# Editing a nanobody against GabR

The starting design is a nanobody (VHH) whose three binding loops sit across helices and strands of GabR, a transcriptional regulator from Pseudomonadota. All structures here are modeled, and the effects on binding are estimates untested by experiment.

Target sequence: MRSLVGDLVLVRLQEERDPLLHKRLYNALRRAILDGSLAPQSRLPPSRDLAGELGVSRNTILTTYEQLLAEGYVVSRRGSGTFVAQNRP

Starting design: EVQLVESGGGLVQAGGSLRLFCAASGFTFSVYAFAWLRQAPGKRREWVADITNNGDTLYADSVKDRFTISRDNAKNTVSLQMNSLKPEDTAIYFCARFLLDGWGGGYYDEDYFDYWGQGTQVTVSS

Numbering is sequential along each chain, with no antibody scheme. In the binder's CDR1, Thr28, Val31 and Tyr32 gather around the target's helical Glu66. In CDR2, Asp50, Asp56 and Leu58 meet the target's loop residue Arg78. In CDR3, Leu100 lies along target Ser76 to Arg78, Asp101 engages target Ser47, and Leu99 and Asp114 rest against target Leu62.

Each mutant is made from and compared with the template, the best design so far.

## L100G and D101S

What happens when neighboring CDR3 residues Leu100 and Asp101 shrink to glycine and serine?

Prediction: Binding is greatly reduced, and no reliable pose emerges. Glycine removes the side chain lying against target Ser76 to Arg78, while serine shortens and neutralizes the partner of target Ser47. Either loss could be responsible.

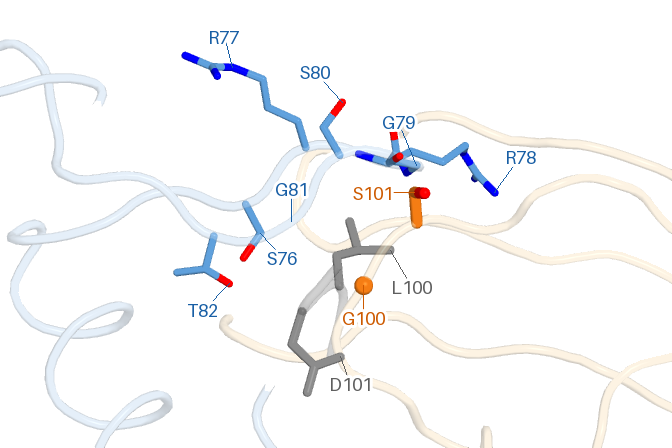
L100G and D101S laid onto the template's pose near target Ser76 to Thr82, with old side chains gray, new ones orange and target residues blue. The close-ups each come from a single predicted structure, whose polar contacts are dashed; a bond that most other predictions lack is treated as absent in the text.

## D50Y

How does tyrosine fare in place of Asp50 in CDR2?

Prediction: This edit sharply reduces modeled binding. Asp50 forms a salt bridge with target Arg78, and the mutant cannot be placed with confidence. Lost charge pairing, added bulk or both probably account for this.

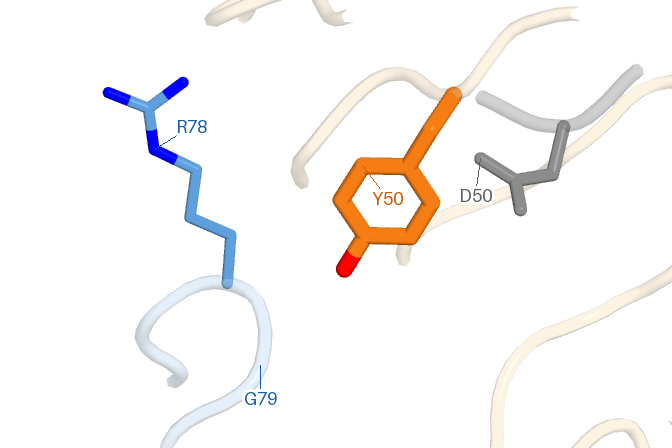
D50Y beside target Arg78 and Gly79.

## D101Y and G104T

What if CDR3 takes tyrosine at 101 and threonine at 104?

Prediction: Expected binding is much reduced, with no dependable pose. Asp101 hydrogen-bonds to target Ser47, including its backbone, whereas Gly104 only brushes target Gly79. Losing the aspartate seems the likelier cause, though the edits are not separated.

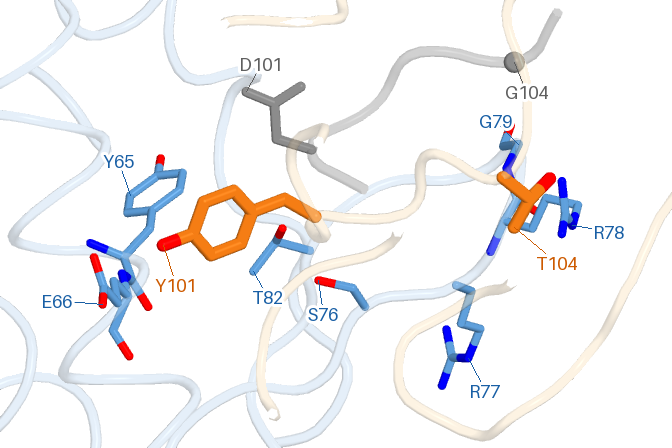
D101Y and G104T on the template's pose, with target Tyr65, Glu66 and Ser76 to Gly79.

## T52D

What does an aspartate at CDR2 position 52 do?

Prediction: Binding is improved. Thr52 hardly reaches target Arg78, but Asp52 lies against it and forms a salt bridge. Arginine's broad, positive end can engage several carboxylates, so Asp52 plausibly complements the binder's Asp50. T52D enters the template.

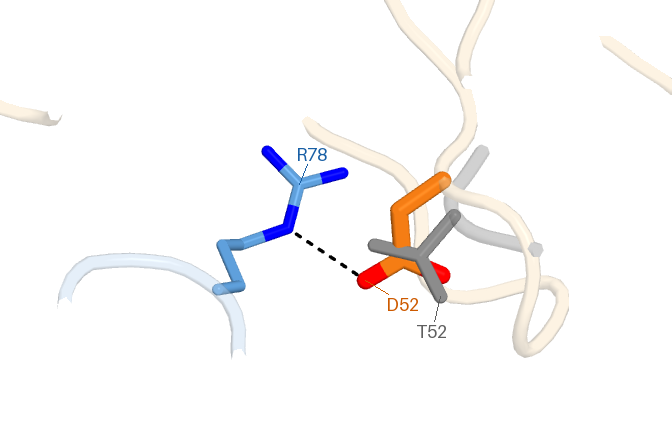
T52D beside target Arg78.

## D101L and Y112W

How does CDR3 respond to leucine at 101 and tryptophan at 112?

Prediction: Computed binding is strongly reduced, and the pose is uncertain. In the current template, Asp101 contacts target Pro46, hydrogen-bonds to Ser47 and pairs with Arg58. Leucine's side chain cannot supply those polar interactions. The binder's Tyr112 only grazes target Arg48 and Arg58, although a larger ring could also interfere.

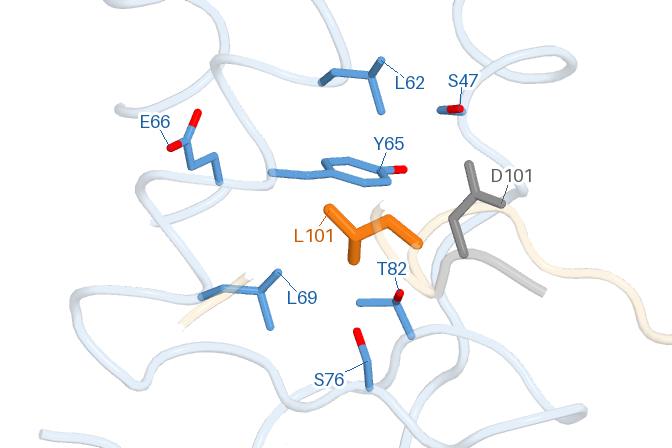
D101L with target Ser47, Leu62, Tyr65 and Thr82.

## D52E and D101Y

What follows when the binder's Asp52 lengthens to glutamate and Asp101 becomes tyrosine?

Prediction: Binding is again heavily reduced, without a credible pose. Glutamate keeps the charge that suits target Arg78, while tyrosine removes the charge facing target Arg58. The latter looks more damaging, but D52E cannot be judged separately.

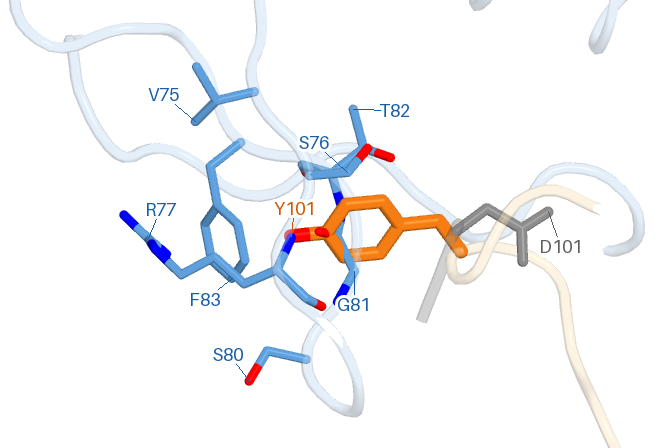
D101Y overlaid on the template's pose near target Ser76, Arg77 and Thr82.

## Y32V and L100S

What comes of smaller side chains at CDR1 position 32 and CDR3 position 100?

Prediction: The pair greatly reduces expected binding and leaves the placement unresolved. Valine lacks the ring and hydroxyl of Tyr32, which leans on and hydrogen-bonds to target Glu66. Serine offers target Ser76 and Arg78 less nonpolar surface than Leu100 does. Both losses may matter.

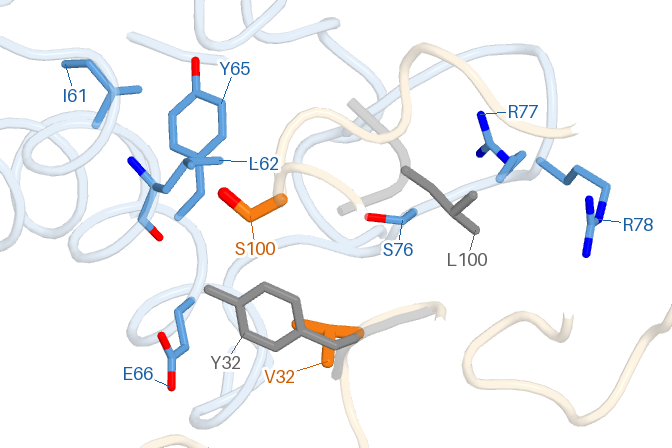
Y32V and L100S on the template's pose, with target Glu66 and Ser76 to Arg78.

## V31H and D101S

What if histidine replaces Val31 in CDR1 and serine replaces Asp101 in CDR3?

Prediction: Modeled binding is severely reduced, and no convincing complex forms. Val31 fits against target Glu66, Leu69 and Ala70, where histidine may be too large or polar. Serine cannot keep the salt bridge to target Arg58, so the cause remains ambiguous.

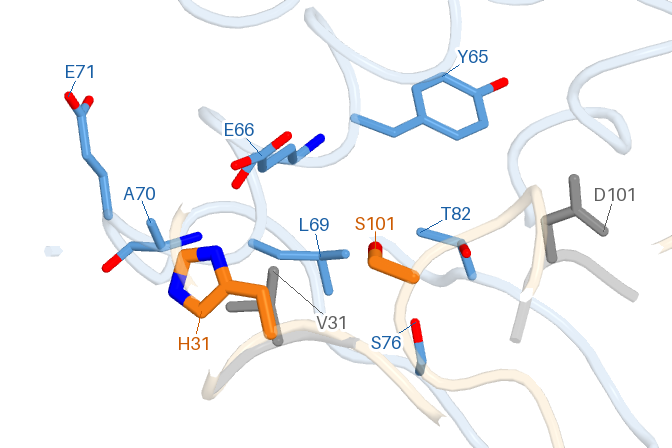
V31H and D101S laid onto the template's pose, with target Glu66, Leu69, Ala70 and Thr82.

## T57I and W103G

How does isoleucine at CDR2 position 57 combine with glycine at CDR3 position 103?

Prediction: Together they improve computed binding. Ile57 skims target Arg78, as threonine does. Trp103 lightly touches target Pro46 and Asp49, and glycine keeps only the touch on Pro46. Elsewhere, the binder's Asn53 gains a hydrogen bond to target Ser76, and Asn54 to that residue's backbone. Shedding the bulky ring may let the loops settle differently, but neither edit is isolated. Both are carried forward.

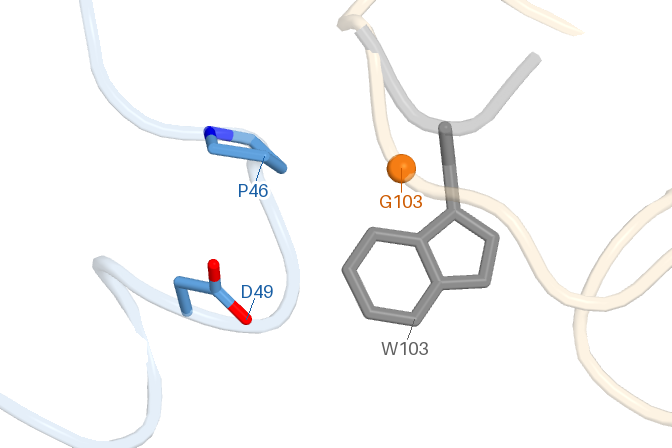
W103G near target Pro46 and Asp49.

## D56Q and D114I

What happens when Asp56 in CDR2 becomes glutamine and Asp114 in CDR3 becomes isoleucine?

Prediction: Binding is reduced by a wide margin, with no trustworthy pose. Asp56 makes a backbone hydrogen bond to target Arg78, and Asp114 rests on target Leu62. Neither contact strictly needs an acid, though losing negative charge near an arginine-rich surface may be costly.

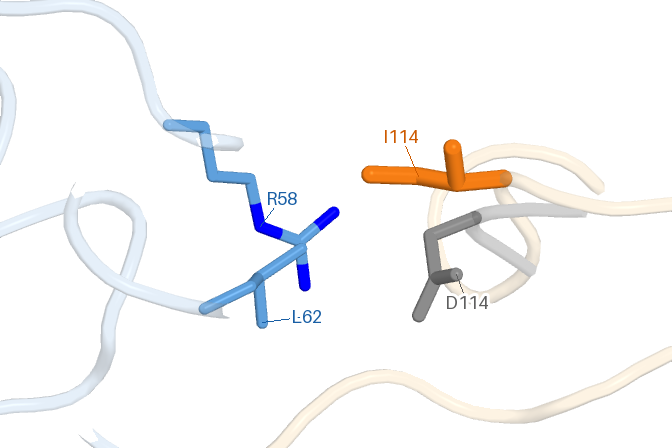
D114I on the template's pose beside target Arg58 and Leu62.

## T28H and Y107E

What do histidine at CDR1 position 28 and glutamate at CDR3 position 107 bring?

Prediction: Expected binding is improved. His28 preserves threonine's hydrogen bonding and packing with target Glu66 and also reaches target Ala70. Binder position 107 has no lasting target contact before or after. Wider coverage of the helix may help, as may the added negative charge. Both edits join the template.

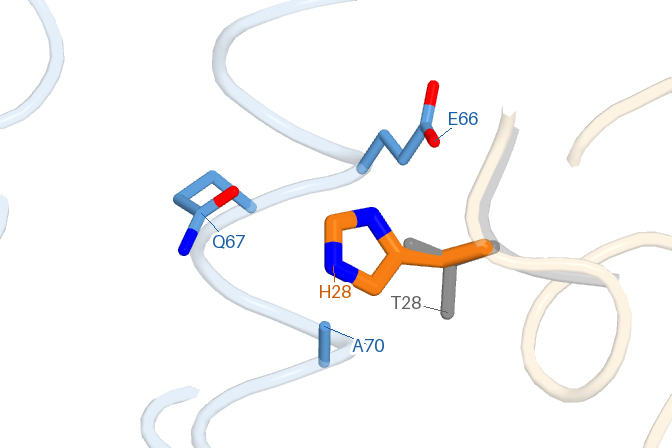
T28H with target Glu66, Gln67 and Ala70.

## D50W and G104I

How does the binder fare with tryptophan at CDR2 position 50 and isoleucine at CDR3 position 104?

Prediction: Binding is greatly reduced, and the pose is unreliable. As with D50Y, a ring replaces the acid paired with target Arg78, suggesting the same problem. Gly104 merely brushes target Arg48, but isoleucine could also restrict the loop.

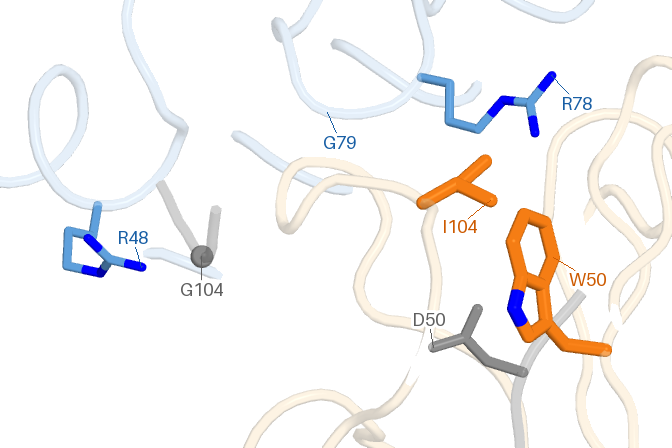
D50W and G104I with target Arg48, Arg78 and Gly79.

## G103R and D114Q

What if CDR3 carries arginine at 103 and glutamine at 114?

Prediction: Modeled binding is sharply reduced. Position 103 trades faint contact with target Pro46 and Arg48 for faint contact with Gly79. Gln114 still rests on target Leu62, and the binder's Leu99 gains packing against target Tyr65 and Glu66. These contacts do not explain the drop; a more positive loop near the target's arginines might.

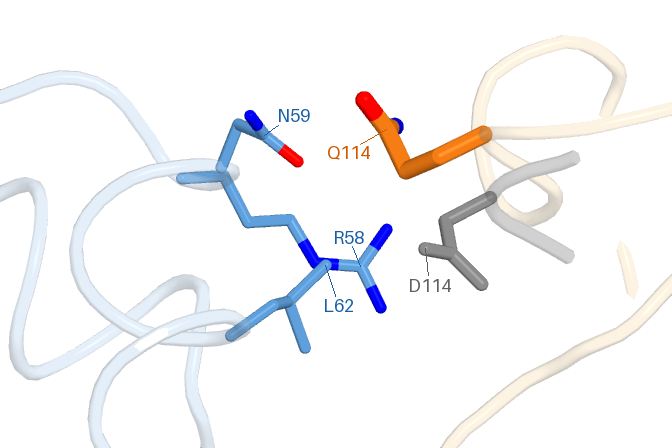
D114Q beside target Arg58, Asn59 and Leu62.

## L100P and Y112A

What results from proline at 100 and alanine at 112 in CDR3?

Prediction: This mutant has much reduced computed binding. Pro100 keeps the backbone hydrogen bond to target Thr82 but lies against Leu62 instead of Ser76 to Arg78. Ala112 loses Tyr112's backbone hydrogen bond to target Arg58. The binder also gives up hydrogen bonds from His28 to target Glu66 and from Asn53 to target Ser76, plus Val31's packing against Glu66, suggesting a wider shift.

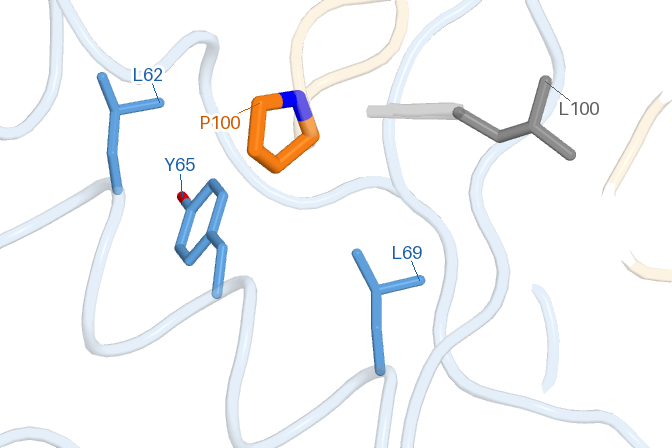
L100P with the template laid onto the mutant's pose, near target Leu62, Tyr65 and Leu69.

## G102P and G104L

How do proline and leucine behave in place of CDR3's Gly102 and Gly104?

Prediction: Binding is strongly reduced. Pro102 presses on target Pro46 and Gly81, which glycine only grazes, while Leu104 loses a faint touch on target Arg48. The binder's Leu99 gains contact with target Glu66, and His28 moves a hydrogen bond from that residue to Gln67. However, hydrogen bonds from Asn53 to target Ser76 and from Leu100's backbone to target Thr82 disappear. A stiffer loop may disturb the fit.

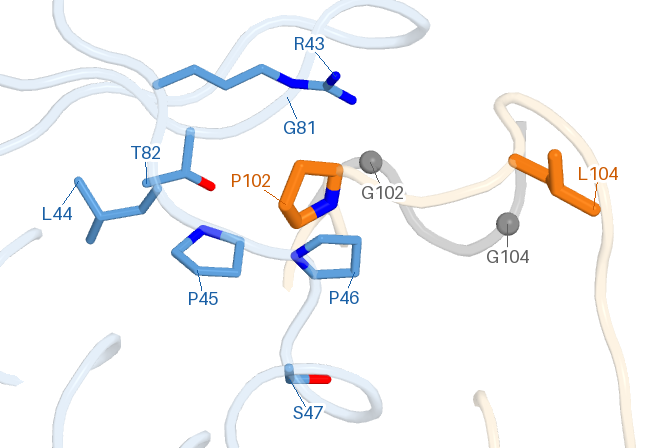
G102P and G104L near target Arg43 to Ser47, Gly81 and Thr82.

## D101M

What does methionine alone do at CDR3 position 101?

Prediction: It greatly reduces expected binding, leaving no clear pose. Methionine is flexible but cannot reproduce aspartate's hydrogen bonding to target Ser47 or its salt bridge with target Arg58. This isolated edit supports the inference that losing Asp101 also hurts the earlier paired mutants.

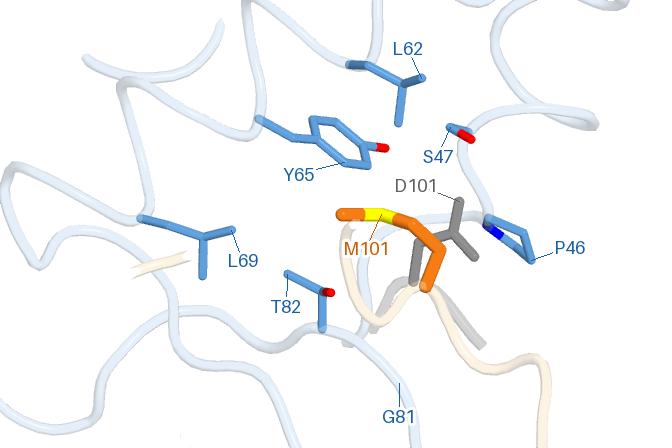
D101M with target Pro46, Ser47, Leu62 and Tyr65.

## L100T and D111Q

What happens with threonine at 100 and glutamine at 111 in CDR3?

Prediction: Modeled binding is heavily reduced. Thr100 hydrogen-bonds to target Ser76 but loses leucine's packing along Ser76 to Arg78 and its backbone bond to target Thr82. Gln111 retains the backbone hydrogen bond to target Arg58, while the binder's Asp109 loses its salt bridge with target Arg48. The new polar contact apparently cannot offset these losses, which either edit may contribute to.

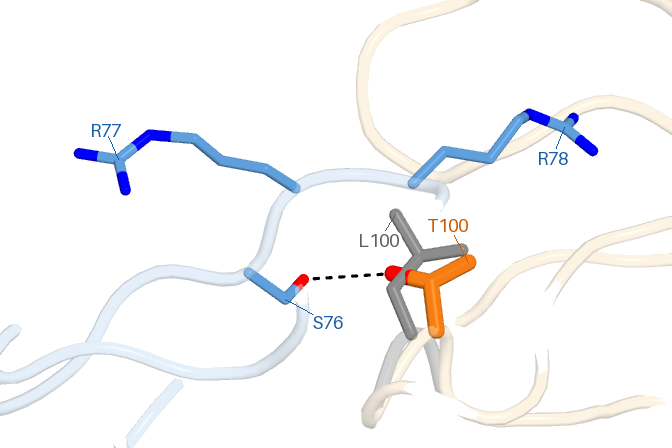
L100T beside target Ser76, Arg77 and Arg78.

## The resulting design and what GabR wants

The best design in the series carries T28H, T52D, T57I, W103G and Y107E. Its predicted binding is greatly improved over the start, and its interface is modeled with confidence.

Final design: EVQLVESGGGLVQAGGSLRLFCAASGFHFSVYAFAWLRQAPGKRREWVADIDNNGDILYADSVKDRFTISRDNAKNTVSLQMNSLKPEDTAIYFCARFLLDGGGGGEYDEDYFDYWGQGTQVTVSS

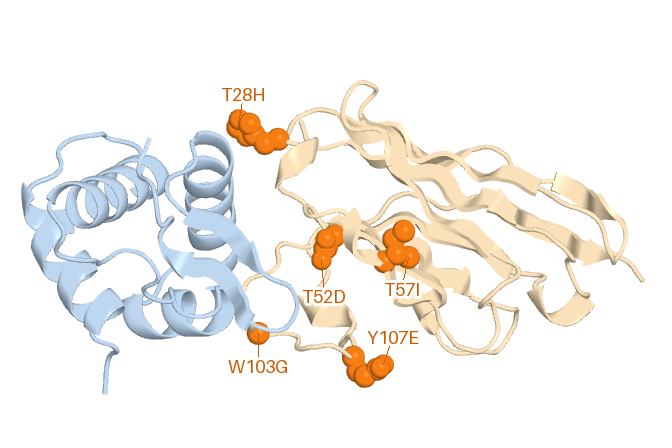
The final complex, with the target pale blue, the binder pale orange and side chains that differ from the start as orange spheres.

The predictions favor acidic side chains facing the target's arginines: binder Asp50 and Asp52 at Arg78, Asp101 at Arg58 and Ser47, and Asp109 at Arg48. They also favor nonpolar Leu100 along the target's strand, with the binder's Asn53 and Asn54 hydrogen-bonding to target Ser76. Around target Glu66, the preferred design uses hydrogen-bonding His28 and Tyr32 beside compact Val31, while its Leu99 and Asp114 cover target Leu62.

The models argue against aromatic rings at binder position 50 and uncharged replacements at 101. Less certainly, since the evidence comes from paired edits, they also disfavor shrinking Leu100, making the loops more positive, and replacing the glycines at 102 to 104 with bulky or rigid residues.